The starting design is a nanobody set against an ArsR family transcriptional regulator from Hymenobacteraceae, or possibly one domain of it.

Target: MAKESRILKALYTLATGHGNPLEARINPVEISKQTPGLSLGEVEQEIRDLDLKKWVVMERSDTLDMYCRFTPVGLQEAEKYAS

Starting nanobody: EVQLQASGGGFVQPGGSLRLSCAASGATSNVDQMGWFRQAPGKEREFVSAILLGPRITHYYADSVKGRFTISRDNSKNTVYLQMNSLRAEDTATYYCAWRLVSSSGEVRVYWGQGTQVTVSS

A model of the two together, with the target as the first chain:
Amino acid sequence: MAKESRILKALYTLATGHGNPLEARINPVEISKQTPGLSLGEVEQEIRDLDLKKWVVMERSDTLDMYCRFTPVGLQEAEKYAS
Amino acid sequence: EVQLQASGGGFVQPGGSLRLSCAASGATSNVDQMGWFRQAPGKEREFVSAILLGPRITHYYADSVKGRFTISRDNSKNTVYLQMNSLRAEDTATYYCAWRLVSSSGEVRVYWGQGTQVTVSS
Repeated sequence: MAKESRILKALYTLATGHGNPLEARINPVEISKQTPGLSLGEVEQEIRDLDLKKWVVMERSDTLDMYCRFTPVGLQEAEKYAS
Repeated sequence: EVQLQASGGGFVQPGGSLRLSCAASGATSNVDQMGWFRQAPGKEREFVSAILLGPRITHYYADSVKGRFTISRDNSKNTVYLQMNSLRAEDTATYYCAWRLVSSSGEVRVYWGQGTQVTVSS
């Protein structure tokens, strides 16, 4: 399974577990826990690529932590991997 | 432990340039992100720029500084830089560097420098 699809599946699972998936702010650390064999750096790299595709939005805090959430298009695409 | 020393701040006229430096000492082998934040009096600290070191190195900028600021790294000197061009009064702030380290067990630690003052005034 490609890195992108593994990360989308993990992100989908986390986002739908937290109420409205379009408002769920997910820390990439939690995604890395669901993607054994991918480092946090690899996970964050794939999320940056998803942000460039406008499937997710990356958000900064007042630290170096980043969070991500689905766009409507990205959530719809991720559903293909969850079913 | 990691200790960070930020420097290069000062007084500059609008339209001017400054280069900030952030030198790190200590155990930096696990660093995966380095960046700059700023805080003006009475305001919340805000993100300015960062380098993420993942499989591909990526540079990020806040919208307010894109095209004017450039972040860069000299790995041999354990130093990150912020080149600030076309400075404006609203760039006046204390600038802080921060480094993020991720241990082999996945623990995340962020270290901060003391800050360096940038004042843009005519």

Residues are numbered sequentially along each chain, without an antibody scheme. The binder's Q33, F37, A98, R100 and W112 gather around the target loop containing T63 and L64, while CDR2 lies along the target helix carrying Q45, R48 and D49. Every structure and binding outcome here is computed, and none is measured.

What does D32→N do in CDR1, where the aspartate sits near the target's likewise negative E44?

Prediction: Affinity rises, and this mutant becomes the baseline. N32 hydrogen bonds to target E44, so a neutral amide probably turns repulsion into attraction. Binder L52 also settles against that glutamate.

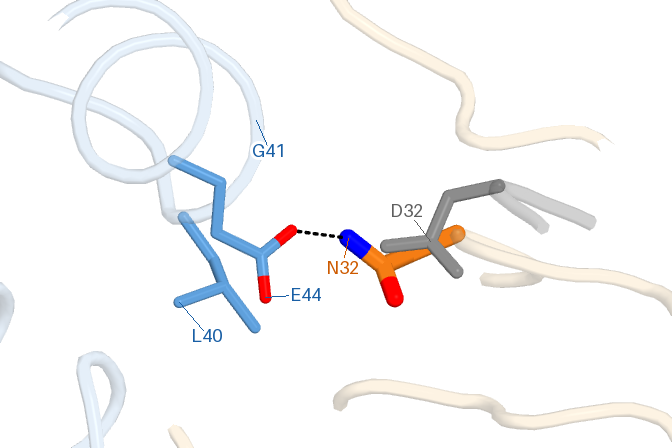
D32→N near target L40, G41 and E44, with the old side chain gray, the new one orange and target residues blue. Each close-up shows one of several predicted models, with close polar atoms joined by dashes; the discussion ignores those that don't recur across predictions.

How does G35→Y fare, at a CDR1 glycine that just grazes target L64?

Prediction: It ranks far lower, with no reliable docking. There is probably no room for a ring beside the target loop.

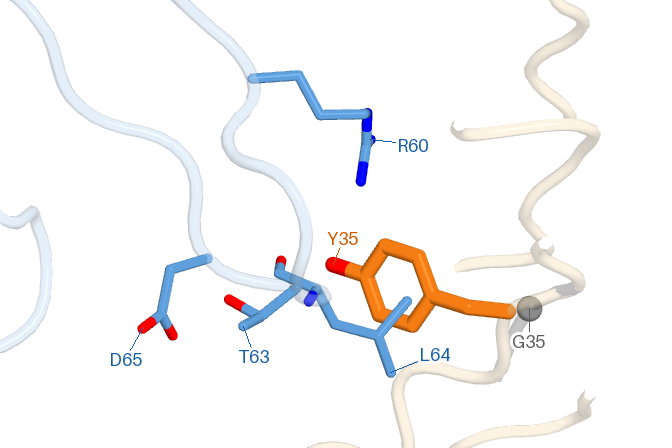
G35→Y laid onto the earlier pose, near target R60, T63 and L64.

What about A50→Y in CDR2, where alanine lightly brushes target R60 and L64?

Prediction: The swap is expected to reduce affinity sharply. No convincing complex forms, suggesting that this light contact also marks a tight space.

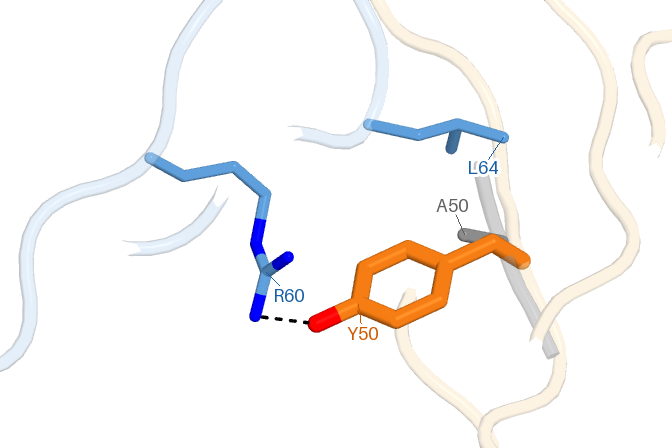
A50→Y beside target R60 and L64.

What comes of pairing P55→T and T58→Y in CDR2? The proline rests on target E42 and Q45, the threonine on target R48.

Prediction: Affinity drops steeply and the placement becomes uncertain. Either a looser loop or the added bulk could be responsible.

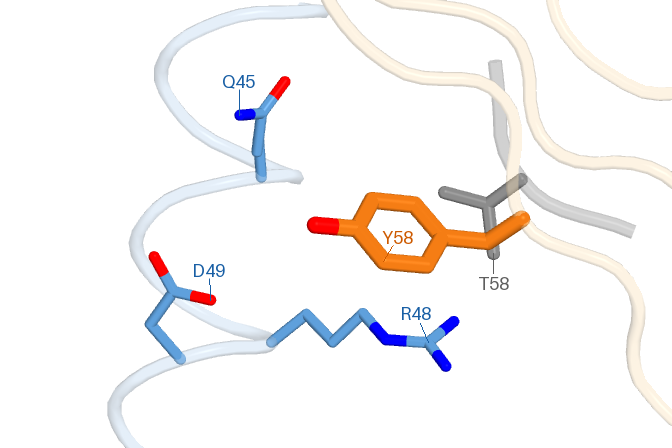
T58→Y near target Q45, R48 and D49.

How do N32→A and R100→K combine? N32 hydrogen bonds to target E44, while CDR3's R100 forms salt bridges with target E44 and D65 and leans on L64.

Prediction: The mutant ranks lower. Lysine keeps arginine's partners, but alanine hardly reaches target E44. The lost hydrogen bond is a plausible cost despite new contacts elsewhere, though neither swap is isolated.

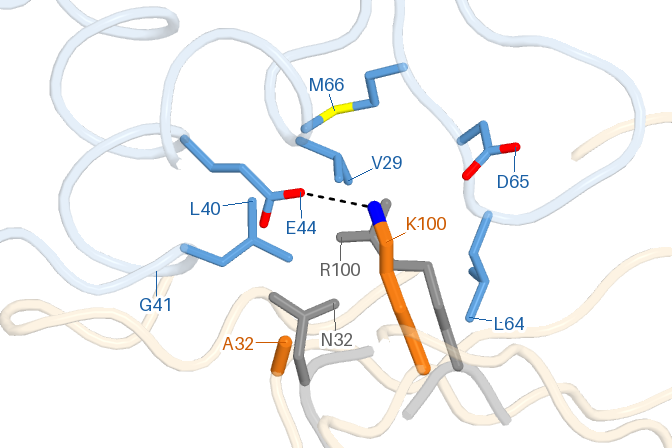
R100→K and N32→A near target E44, L64 and D65.

What does P55→I do alone, replacing the ring that meets target E42 and Q45?

Prediction: Affinity falls. Isoleucine finds no lasting partner, and binder L52 moves from target E44 to R48. Proline may have helped shape the loop.

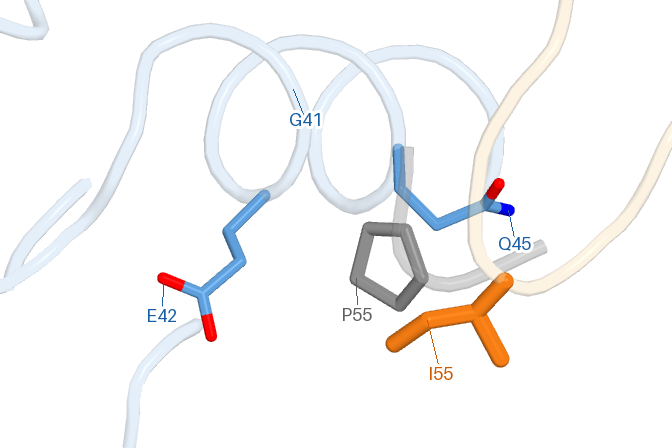
P55→I near target G41, E42 and Q45.

Next is G54→W, at a CDR2 glycine skimming target G41: what happens?

Prediction: This ranks far below the baseline and yields no dependable pose. Tryptophan may crowd the target, or the loop may need glycine's flexibility.

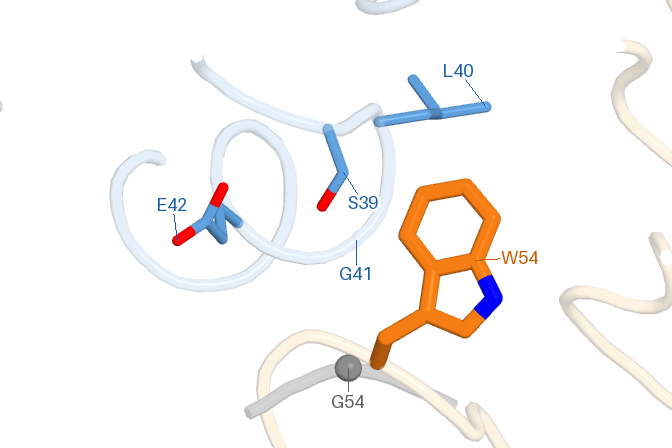
G54→W laid onto the earlier pose, near target L40, G41 and E42.

What follows from N32→R, G35→A and R56→Y? N32 bonds to target E44 and G35 borders target L64. CDR2's R56 contacts target Q45 and forms a salt bridge with D49.

Prediction: Affinity falls sharply, with no credible docking. Tyrosine cannot supply the positive charge facing target D49, but any of the swaps could contribute.

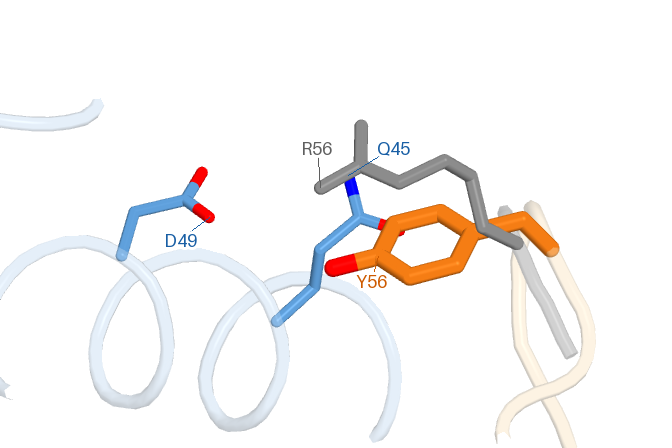
R56→Y laid onto the earlier pose, near target Q45 and D49.

How does CDR2 take G54→W, R56→I and T58→S, at the positions facing target G41, Q45 and D49, and R48, respectively?

Prediction: The mutant ranks far lower and has no settled placement. G54→W was enough to do that alone, so little can be learned about its companions.

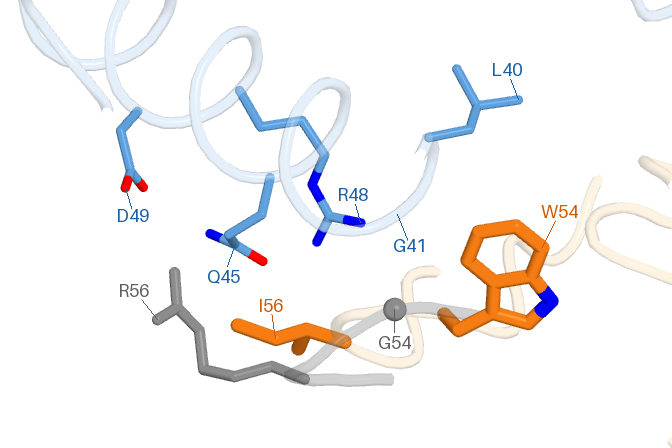
R56→I and G54→W near target G41, Q45 and D49.

What if P55→I, again replacing the contact with target E42 and Q45, accompanies V110→H, at a CDR3 valine with no regular partner?

Prediction: The pair is expected to enhance affinity and becomes the baseline. H110 hydrogen bonds to target D65, while I55 rests on target Q45. Since P55→I alone ranked lower, the gain likely comes from histidine offering a donor to the acid.

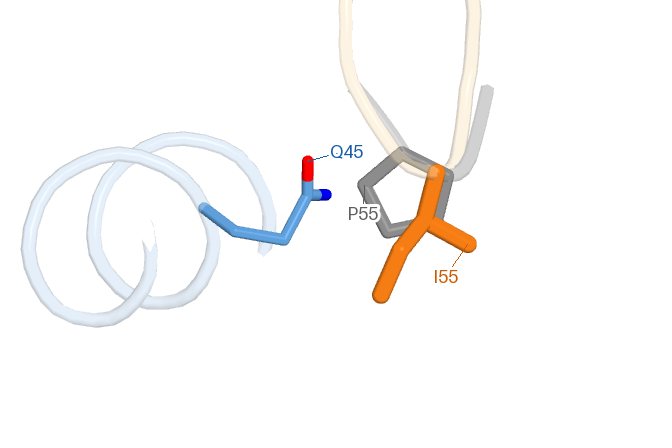
P55→I beside target Q45, with the old binder laid onto the new pose.

What do A98→V and R100→K do in CDR3? Both original residues touch target L64, and R100 also pairs with target E44 and D65.

Prediction: Affinity declines. Both contacts with target L64 survive, but lysine bridges only to D65, and CDR2's contacts shift. Arginine's broad tip may span the two acids more reliably, although valine's extra bulk could also matter.

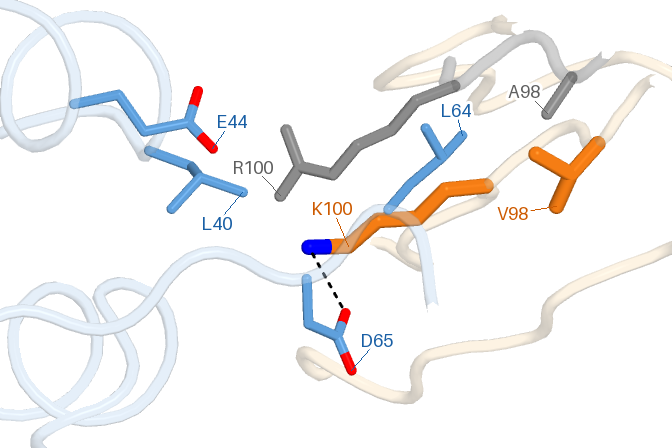
R100→K and A98→V near target E44, L64 and D65.

Where do M34→T, L52→V and G106→N lead? M34 scarcely meets target L64, L52 lies against target R48, and CDR3's G106 grazes target L40.

Prediction: The mutant ranks higher and is the new baseline. N106 hydrogen bonds to the backbone of target L38 and L40 and nestles against S39 and L40. T34 and V52 keep their predecessors' contacts, while CDR2 loses backbone bonds to target R48. The asparagine is a plausible source of the gain, but it is not tested alone.

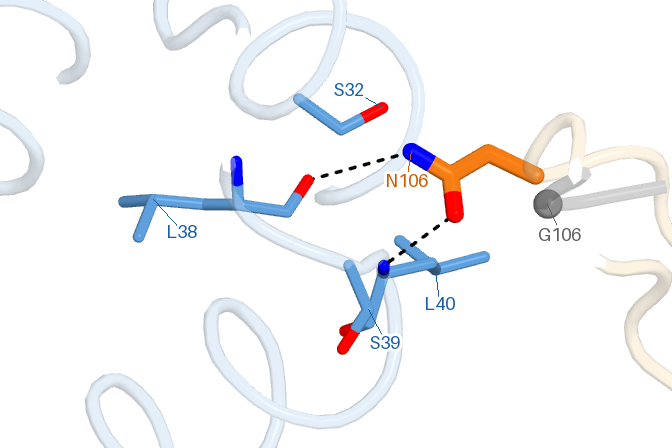
G106→N near target L38, S39 and L40.

How about R56→Y, N106→K and H110→Y? R56 meets target Q45 and D49, N106 holds the target's L38 to L40 stretch, and H110 bonds to target D65 while touching T63 and L64.

Prediction: Affinity drops a long way. Y56 loses the salt bridge to target D49. K106 keeps a bond to target L38 but leaves L40 for S32 and K33, and Y110 retains target D65 without the neighboring contacts. These losses may add up.

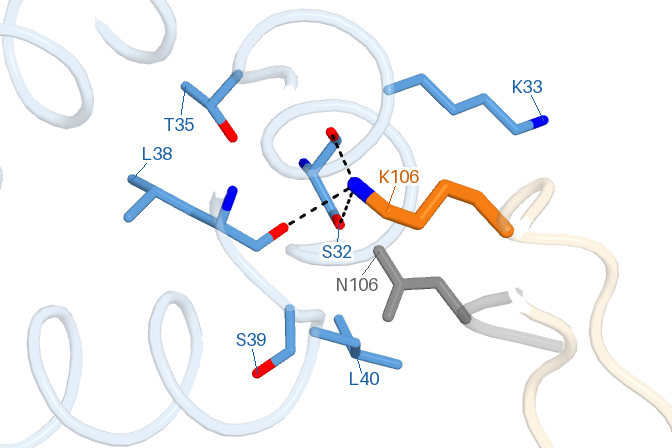
N106→K near target S32, K33, L38 and L40.

What results from T58→L and V108→W? T58 now only brushes target R48, and CDR3's V108 sits lightly by target V29, L40 and D65.

Prediction: The pair ranks much lower, with no trustworthy pose. Crowding is possible at either site.

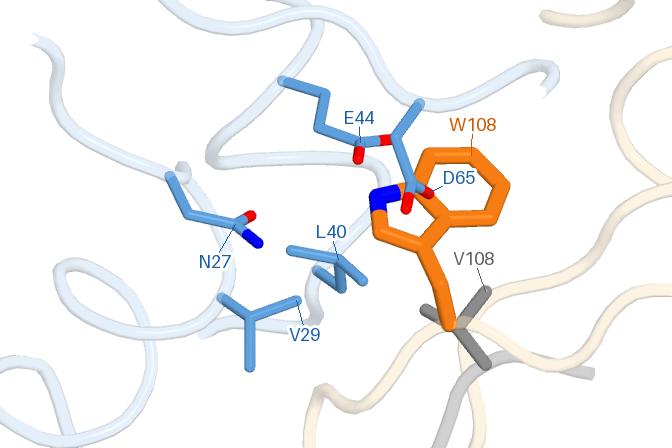
V108→W laid onto the earlier pose, near target V29, L40 and D65.

What is the effect of N32→Y, Q33→D and V108→L? N32 bonds to target E44, Q33 bonds to target R60 and the L64 backbone, and V108 skirts target V29, L40 and D65.

Prediction: A large loss of affinity is expected, and docking is unresolved. Replacing both CDR1 amides probably disrupts their hydrogen bonds, though leucine's share is unknown.

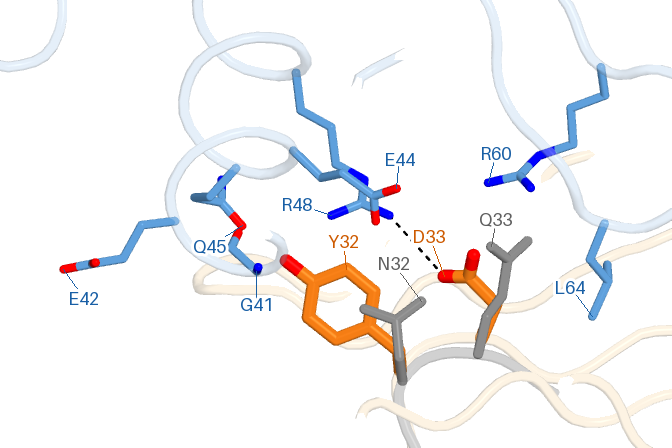
Q33→D and N32→Y near target E44, R60 and L64.

How do G35→P, R100→K and N106→K fare together? G35 adjoins target L64, R100 bridges target E44 and D65, and N106 bonds to the backbone of target L38 and L40.

Prediction: The mutant ranks far lower, without a clear binding position. Proline may distort the binder's strand, and both lysines replace well-connected residues.

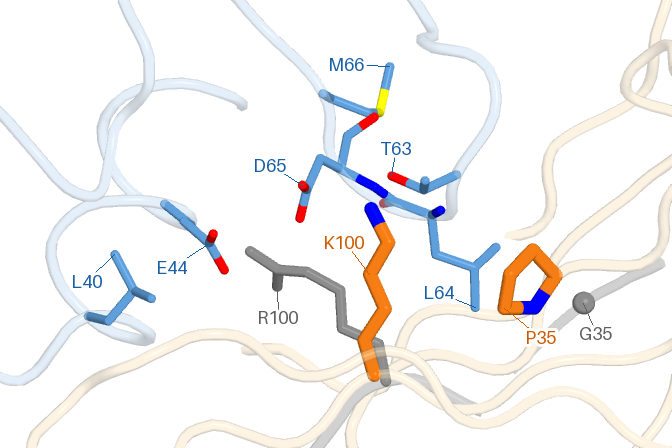
R100→K and G35→P laid onto the earlier pose, near target E44, L64 and D65.

What happens with V52→I, V102→P and N106→Y? V52 touches target R48, CDR3's V102 touches target L40, and N106 grips the backbone there.

Prediction: Affinity falls heavily. I52 keeps its contact, but P102 loses hold of the target and Y106 shifts to target S32 and K33. Letting go of target L40 from both positions is a likely cause.

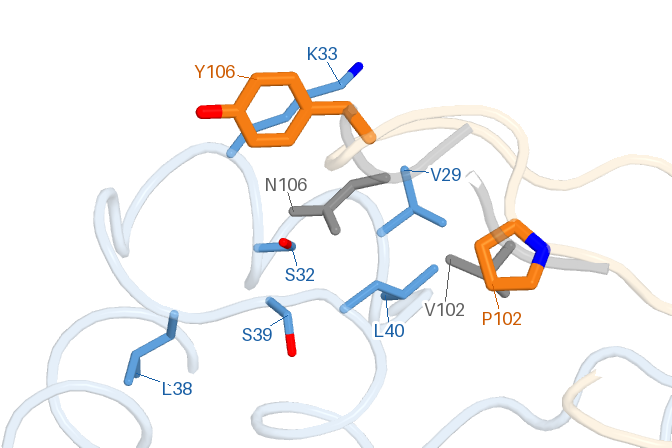
N106→Y and V102→P near target S32, K33 and L40.

The best design carries D32→N, M34→T, L52→V, P55→I, G106→N and V110→H. It ranks far above the start, and its interface is modelled with confidence.

Final nanobody: EVQLQASGGGFVQPGGSLRLSCAASGATSNVNQTGWFRQAPGKEREFVSAIVLGIRITHYYADSVKGRFTISRDNSKNTVYLQMNSLRAEDTATYYCAWRLVSSSNEVRHYWGQGTQVTVSS

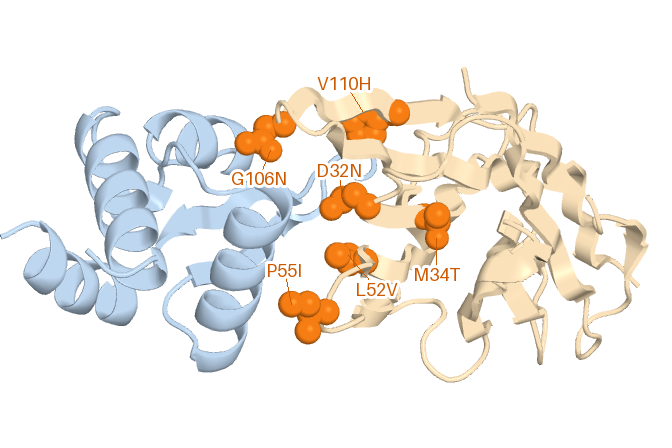
The final complex, with the target pale blue, the binder pale orange and side chains that differ from the start as orange spheres.

For this target, the predictions favor a binder that encloses the loop around T63 and L64, using aromatic F37 and W112, small A98, and the hydrogen-bonding amide of Q33. The target's acids call for donors or positive charges: binder N32 at E44, R100 between E44 and D65, H110 at D65, and R56 at D49. Near target L40, the favored pairing is a small hydrophobic side chain at binder 102 and a backbone-bonding asparagine at 106. Evidence for several of these preferences comes from contacts and combined swaps rather than isolated ones.

The predictions disfavor a negative charge at binder 32 and large aromatic rings at 35, 50 and 54, where a faint contact does not seem to mean spare room. Every mutant replacing binder R56, R100 or N106 also ranks lower, always alongside other swaps, so those are best left in place.